Side-chain changes in a minibinder against a plasmid stabilisation protein

The target, a plasmid stabilisation protein from Hyphomicrobiales: MNYNVIFAPKASDDLENLLVYLIDEAGPETARNHVGKIVDYCLSFETLPERGAVRDDLRPGLRVVGYRGKASIAFVVEENIVSIPRVFPSRPRRPLRR

The starting minibinder, 65 residues long: MNKFLEIMAKKLLKDHPEIKEWYEKLIKEYGLDTKEGQKIVLEHLKEKSKELNKEMKRRIFDGLQ

Structure prediction before any mutation:
């Protein structure tokens, strides 16, 4: 049985914010491609979801995995469910200017 | 009751409260008292989860207007 991937509302917001940021930095075509690949990578957790580093210190069962230096995906595997509470930008995302 | 079903329903309803009426109708139709009903309900939950993921993708990319 494959795992079912569930995005929390905050994770969906994180992805929207990353898309807006990447549009500003790299244009809409590149931004759509990058965020689309991040979403598809998250959905790939349907198989072999036990990736990345275990971060039980932050939250029991939490794992964090990086995707190509562009994003860090926080997730929890429970039964046949992969829950994604957050998606954090990595180095390419700029802090607030000025 | 099937543990997978219980956890999946709880997470989907927490993250997507708008599907509550749909879920209530689903369990009224098939029931959670039997393993056959639980199996059917679980398969519908899996399909709904994938549908919700597709809707999330659409919402994110539609926000580029």
């Amino acid at each position: 049985m494959n795992y079912n991937v569930i995005f929390a509302p905050k994770a969906s917001d994180d992805l929207e914010n990353l898309l807006v940021y990447l549009i500003d930095e790299a244009g809409p075509e590149t931004a759509r491609n990058h965020v689309g690949k991040i979403v598809d990578y998250c959905l790939s957790f349907e198989t072999l979801p036990e990736r990345g580093a275990v971060r039980d210190d932050l939250r029991p069962g939490l794992r964090v995995v990086g995707y190509r230096g562009k994003a860090s995906i926080a997730f929890v595997v429970e039964e046949n469910i992969v829950s994604i509470p957050r998606v954090f930008p990595s180095r390419p995302r700029r802090p607030l200017r000025r | 009751m099937n543990k997978f079903l219980e956890i999946m329903a709880k997470k989907l309803l927490k993250d997507h409260p708008e599907i509550k009426e749909w879920y209530e109708k689903l369990i009224k139709e098939y029931g959670l008292d039997t393993k056959e009903g639980q199996k059917i309900v679980l398969e519908h939950l899996k399909e709904k989860s994938k549908e919700l993921n597709k809707e999330m993708k659409r919402r994110i990319f539609d926000g580029l207007q």

The binder's first helix lay against target strand and loop residues, chiefly N4, I6 and the stretch from E78 to S83. Its third helix crossed target V5 and F7 to reach a helical surface bearing E16, L19, V35 and D40. Below, residues belong to the binder unless assigned to the target. All structures and outcomes were computed: each variant was judged against the parent sequence, the best design so far, on its predicted interface and never in an assay.

1. F4->V + H16->Y ranked higher and became the parent sequence. Valine kept the phenylalanine's contacts with target N80 and I81. Histidine had only grazed target F7, whereas tyrosine hydrogen-bonded to its backbone. That bond may have helped, although the two changes were not separated.

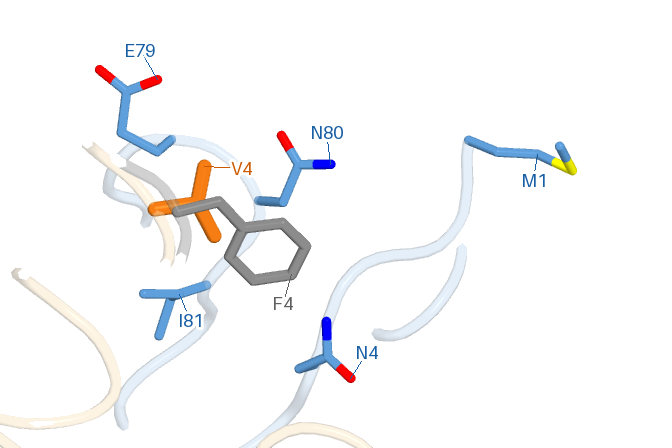
F4->V beside target N80 and I81, with the old side chain gray, the new one orange and target residues blue. The close-ups each come from a single predicted structure, whose polar contacts are dashed; the text follows the consensus of the predictions, so the two can differ.

2. I7->T + D15->Y increased predicted affinity and was carried forward. Aspartate had touched only target A8 and P9, while tyrosine also covered target I6, F7 and S83. Threonine gave up packing against target E78. A broad ring spread over a largely nonpolar patch seemed the likelier source of the gain.

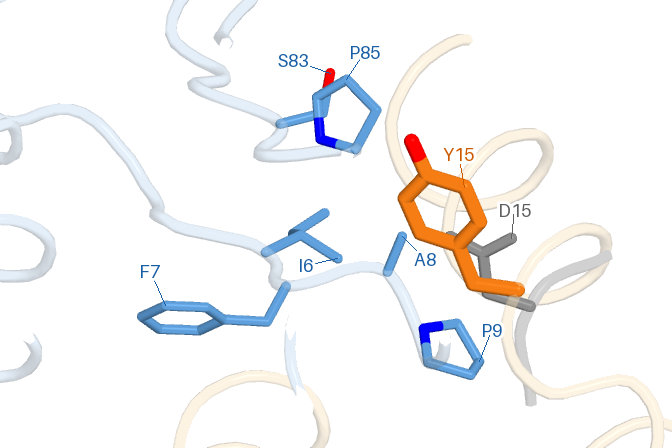
D15->Y with target I6, F7, A8, P9 and S83.

3. Y15->F + Y16->V was expected to hurt. Phenylalanine retained the tyrosine's packing partners, but V16, in a loop, lost both the hydrogen bond to target F7 and contact with target P9. K11 also lost its hydrogen bond to target S83. These losses, or the missing hydroxyl at position 15, could have been responsible.

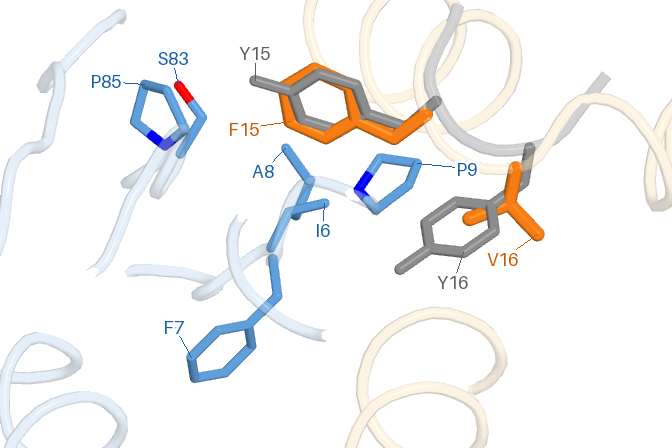
Y15->F + Y16->V near target F7, P9 and S83.

4. M8->H + K46->P ranked far lower. Methionine had rested against target N4, I6 and I81, whereas the more polar histidine merely brushed target E78. Proline still touched target N4, but it lacks a backbone amide hydrogen and may have disturbed the third helix.

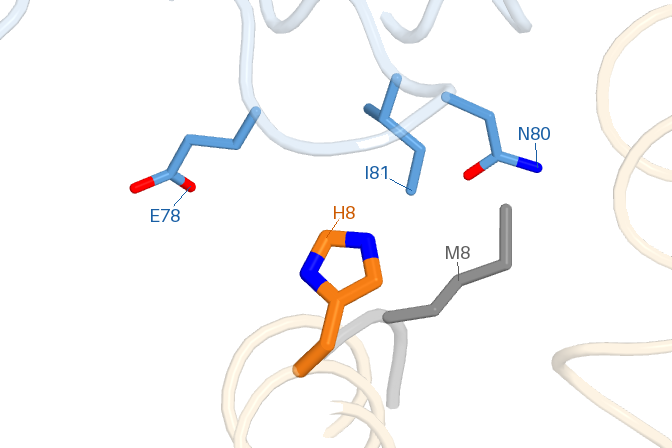
M8->H near target E78 and I81, with the old binder laid onto the new pose.

5. With M56->K + L64->S, predicted affinity decreased sharply. Lysine stayed against target F7 and hydrogen-bonded to target S12, but brought a charge where methionine had been neutral. Serine surrendered the leucine's contacts with target L19 and I23. Both partial burial of a charge and lost hydrophobic cover were plausible costs.

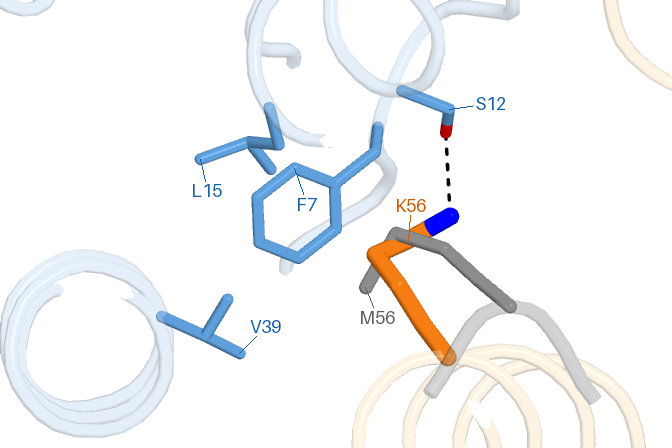
M56->K among target F7, S12, L15 and V39.

6. T7->I + F61->K left the ranking about the same, and the parent sequence stood. Isoleucine regained contact with target E78. Lysine abandoned the ring's packing against target L19, V35 and G36, while I60 picked up target V35. Either the ring was dispensable or the gains offset its loss.

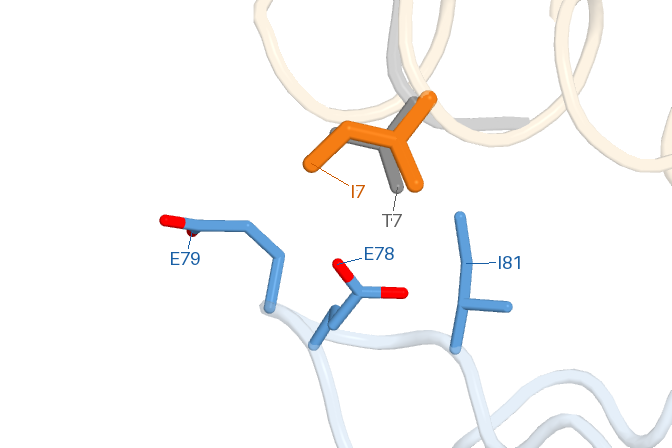
T7->I beside target E78, E79 and I81.

7. Y15->I + L64->Q was much less likely to bind, by the model. Of the tyrosine's partners, the shorter, branched isoleucine reached only target A8 and P9. Glutamine found no lasting contact in place of target L19 and I23. Thinner packing at two separate patches probably explained the large drop.

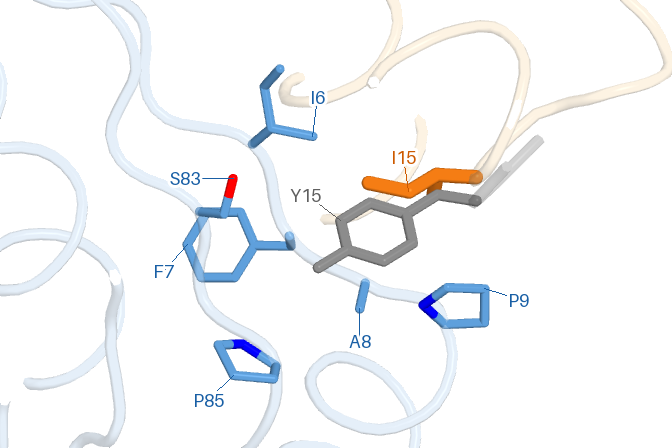
Y15->I with target I6, F7, A8 and P9.

8. Y15->M + F61->K was expected to reduce affinity. Methionine lost target I6, F7 and S83, and lysine only skimmed target R32. Since variant 6 had tolerated the same lysine, albeit with a different companion change, suspicion fell mainly on removal of the ring at position 15.

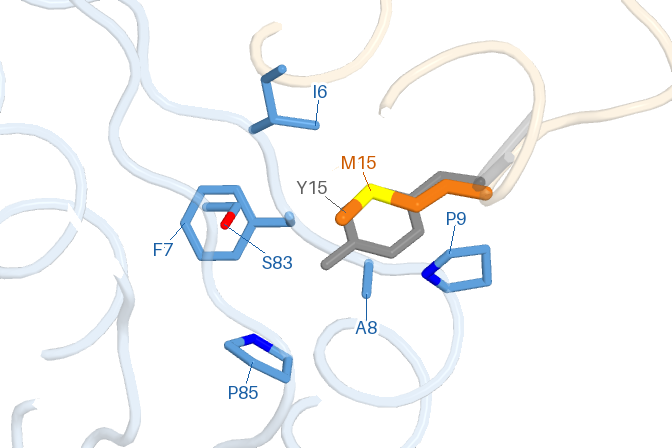
Y15->M near target I6, A8, P9 and S83.

9. L12->W + F61->H ranked lower. Tryptophan touched target I6, as leucine had, and gained no partner for its bulk. Histidine withdrew from target L19, V35 and G36. L64 also lost target L19, and K11 its hydrogen bond to target S83, so the cost could not be placed on one change.

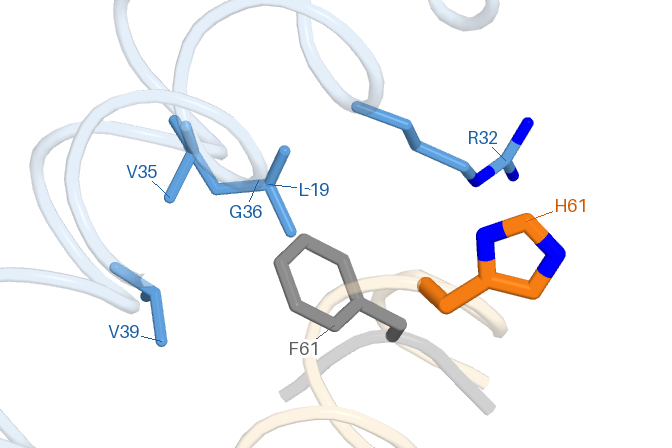
F61->H facing target L19, R32, V35 and G36.

10. Y15->R + L64->F decreased predicted affinity. Arginine kept target P9 and hydrogen-bonded to target S12, but left the rest of the tyrosine's patch, and neighbouring Y16 lost its bond to target F7. F64 made no stable contact. The new polar interaction apparently did not repay these losses.

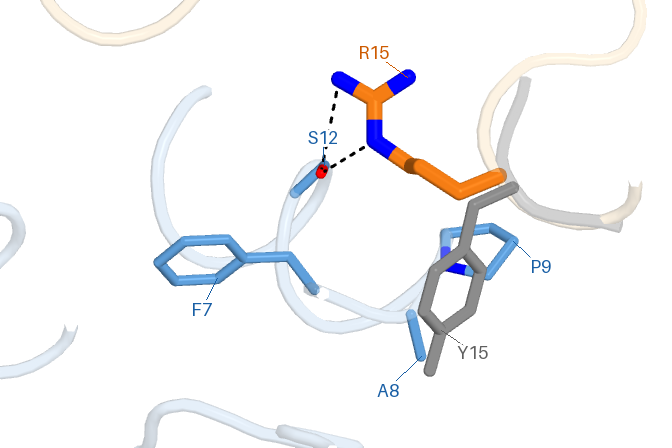
Y15->R near target P9 and S12, with the old binder superimposed on the new pose.

11. By the model, Y15->H + V41->I was less likely to bind. Position 41 had no persistent target contact with either side chain, while histidine reached only target A8 and P9. This suggested that a smaller, more polar ring could not replace tyrosine, though an effect of I41 within the binder remained possible.

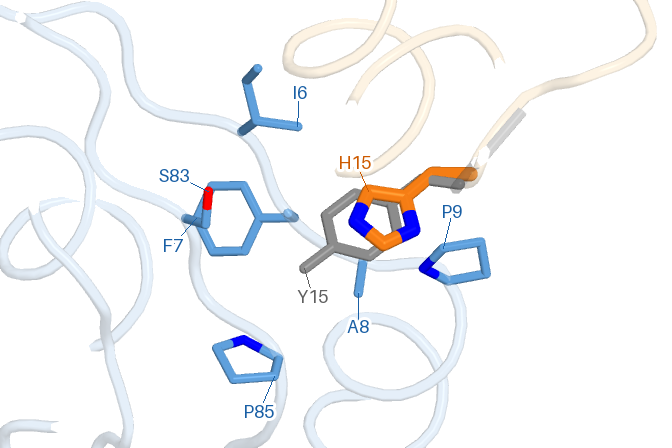
Y15->H beside target F7, A8 and P9.

12. L12->I + Y15->S was expected to hurt greatly. Isoleucine preserved contact with target I6. Serine touched target P9 and hydrogen-bonded to the backbone of target F7, but Y16 lost those same interactions. The ring's broad coverage was thus given up for little return, and beta-branching at position 12 may also have weakened the helix.

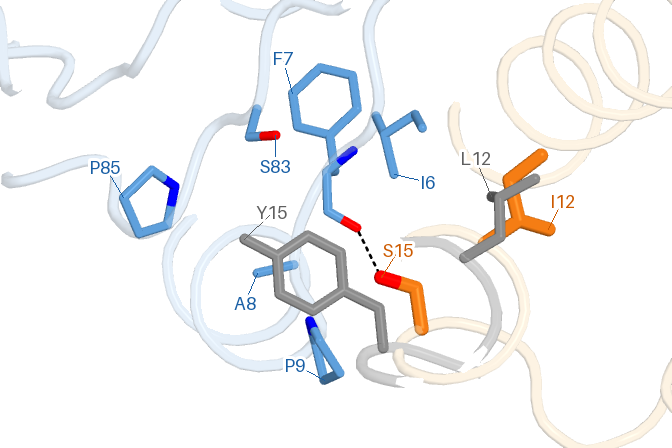
L12->I + Y15->S with target I6, F7 and P9.

13. For N53->A + R59->K, predicted affinity decreased. Alanine could not reproduce the asparagine's hydrogen bond to the backbone of target V5, and it lost packing against target F7. Lysine, though still positive, did not maintain the salt bridge to target E16. Either missing polar link could have mattered.

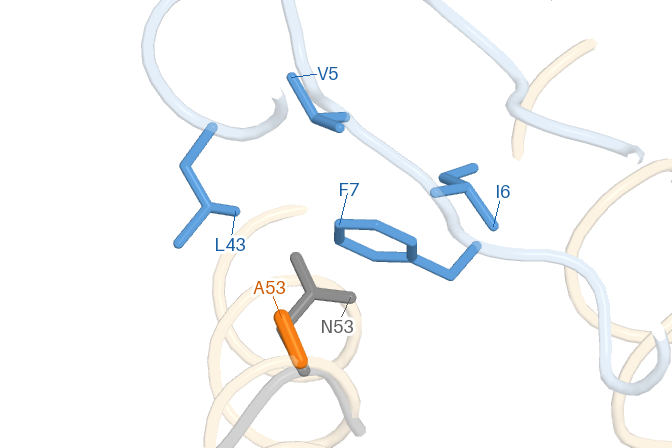
N53->A near target V5, F7 and L43.

14. F61->D + L64->F ranked about level with the parent sequence and was not kept. Aspartate scarcely reached target R32, but F64 lay against target L19 and V20, I60 gained target V35, and M56 gained target V39. Nearby hydrophobic side chains appeared able to cover for the missing ring.

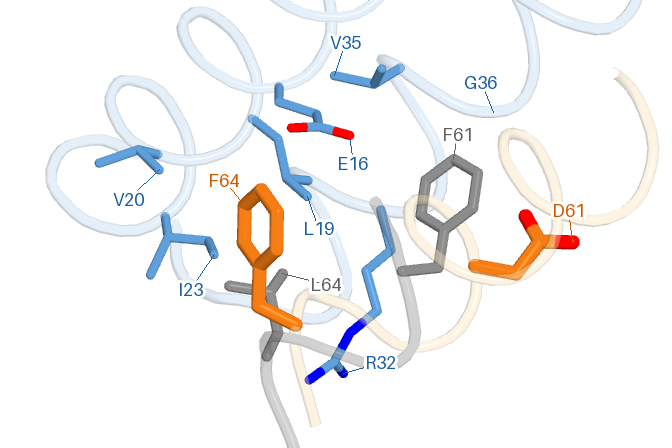
F61->D + L64->F with target L19, V20, R32 and V35.

15. K11->E + Y15->Q was expected to reduce affinity. Glutamate kept the hydrogen bond to target S83 and removed a positive charge near target R59, but forfeited the salt bridge to target E78. Glutamine touched only target A8 and P9. Any relief from repulsion seemed outweighed by the lost pairing and packing.

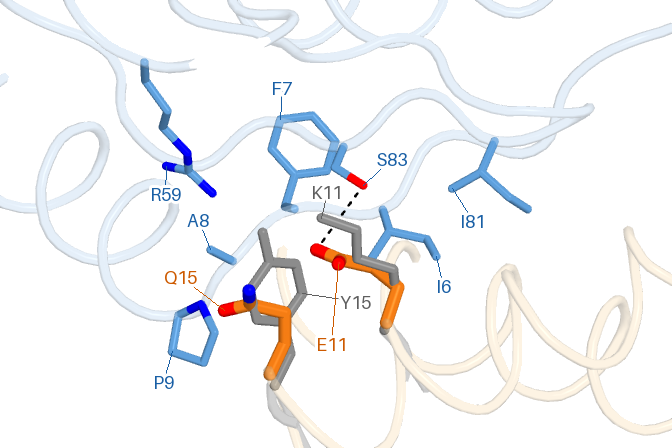
K11->E + Y15->Q among target I6, P9, R59 and S83.

16. Y16->F + R59->E made little difference to predicted affinity and was set aside. Phenylalanine retained target P9 without the hydrogen bond to target F7, and the charge reversal ended the salt bridge to target E16. Neither interaction looked essential, which pointed to N53 as the more probable source of the loss in variant 13.

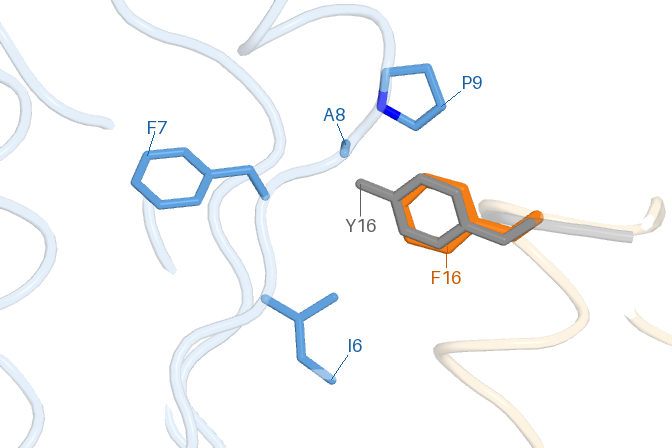
Y16->F beside target F7 and P9.

17. V4->K + Y16->H was expected to enhance affinity and became the parent sequence. Lysine touched target N80, where valine had touched target E79, and the restored histidine gave up the bond to target F7. K11 gained packing against target I6 and I81, and K46 a backbone hydrogen bond to target N4, though K11 and S49 each lost a hydrogen bond. A positive charge may have suited nearby target E78 and E79, but the contacts offered no clear explanation.

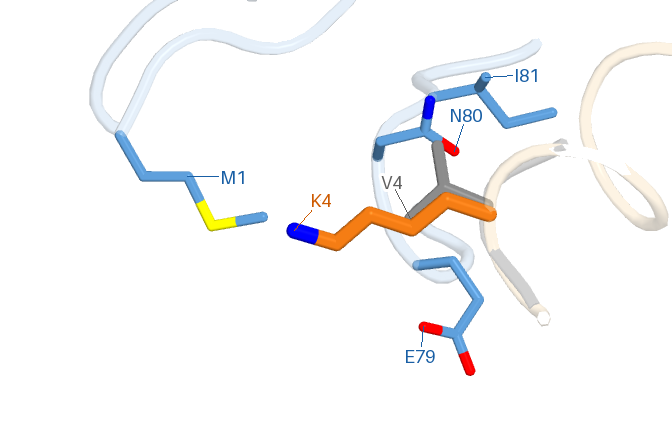
V4->K near target E79, N80 and I81.

18. K3->A + F61->V ranked much as the parent sequence did and was not adopted. Alanine kept only a faint contact with target E79. Valine still lay against target V35 and G36 while losing target V39, further suggesting that position 61 did not need an aromatic ring.

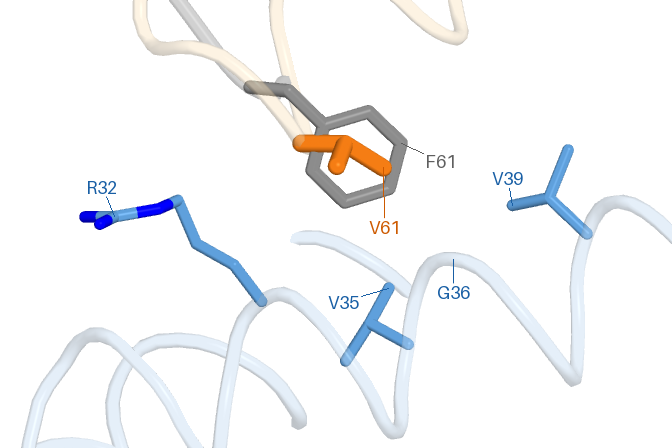
F61->V facing target R32, V35, G36 and V39.

19. K4->L + D62->N ranked lower. Leucine added contact with target I81, but K11 lost target I6 and I81, and K46 its hydrogen bond to target N4. Asparagine lost the aspartate's marginal contact with target R32. Removing either charge may have weakened longer-range attraction.

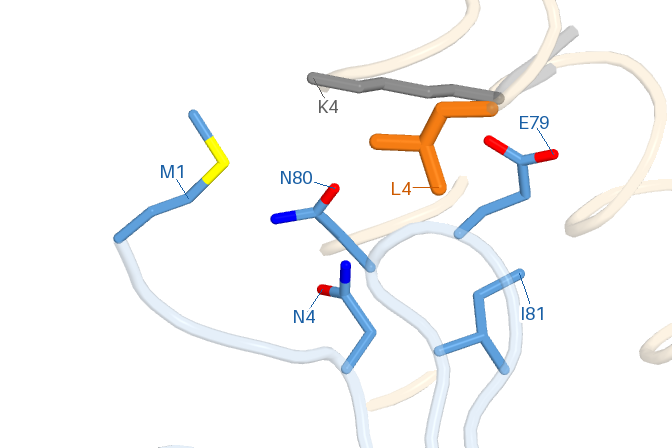
K4->L beside target N4, E79, N80 and I81.

Variant 17 was the best design overall. It ranked far higher than the start, had a confidently predicted interface, and carried the net changes F4->K + I7->T + D15->Y.

Its sequence: MNKKLETMAKKLLKYHPEIKEWYEKLIKEYGLDTKEGQKIVLEHLKEKSKELNKEMKRRIFDGLQ

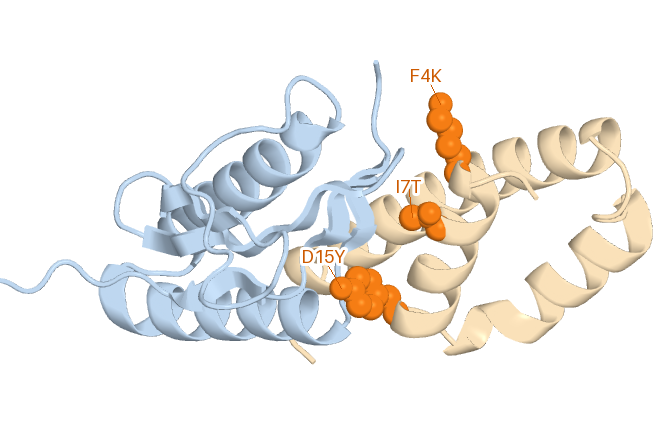
The final complex, with the target pale blue, the binder pale orange and side chains that differ from the start as orange spheres.

The predictions favored tyrosine at position 15, spread across target I6 to P9 and S83. Every variant that replaced it ranked lower, although changes always came in pairs, so all single-position preferences remained inferences. Along the target's strands, the favored designs kept nonpolar M8 and L12, a positive K11 paired with target E78, and the N53 amide bonded to the backbone of target V5. Lysine appeared preferable to a hydrophobic residue at position 4.

Toward the target's helices, the predictions favored uncharged M56 and a hydrophobic residue at position 64 against target L19. K57 and I60 also made contact there but were never varied, while positions 3, 7, 16, 59 and 61 accepted at least some alternatives. The changes to avoid, by the model, were small or nonaromatic side chains at position 15, polar replacements at 8, 56 or 64, and proline within the third helix.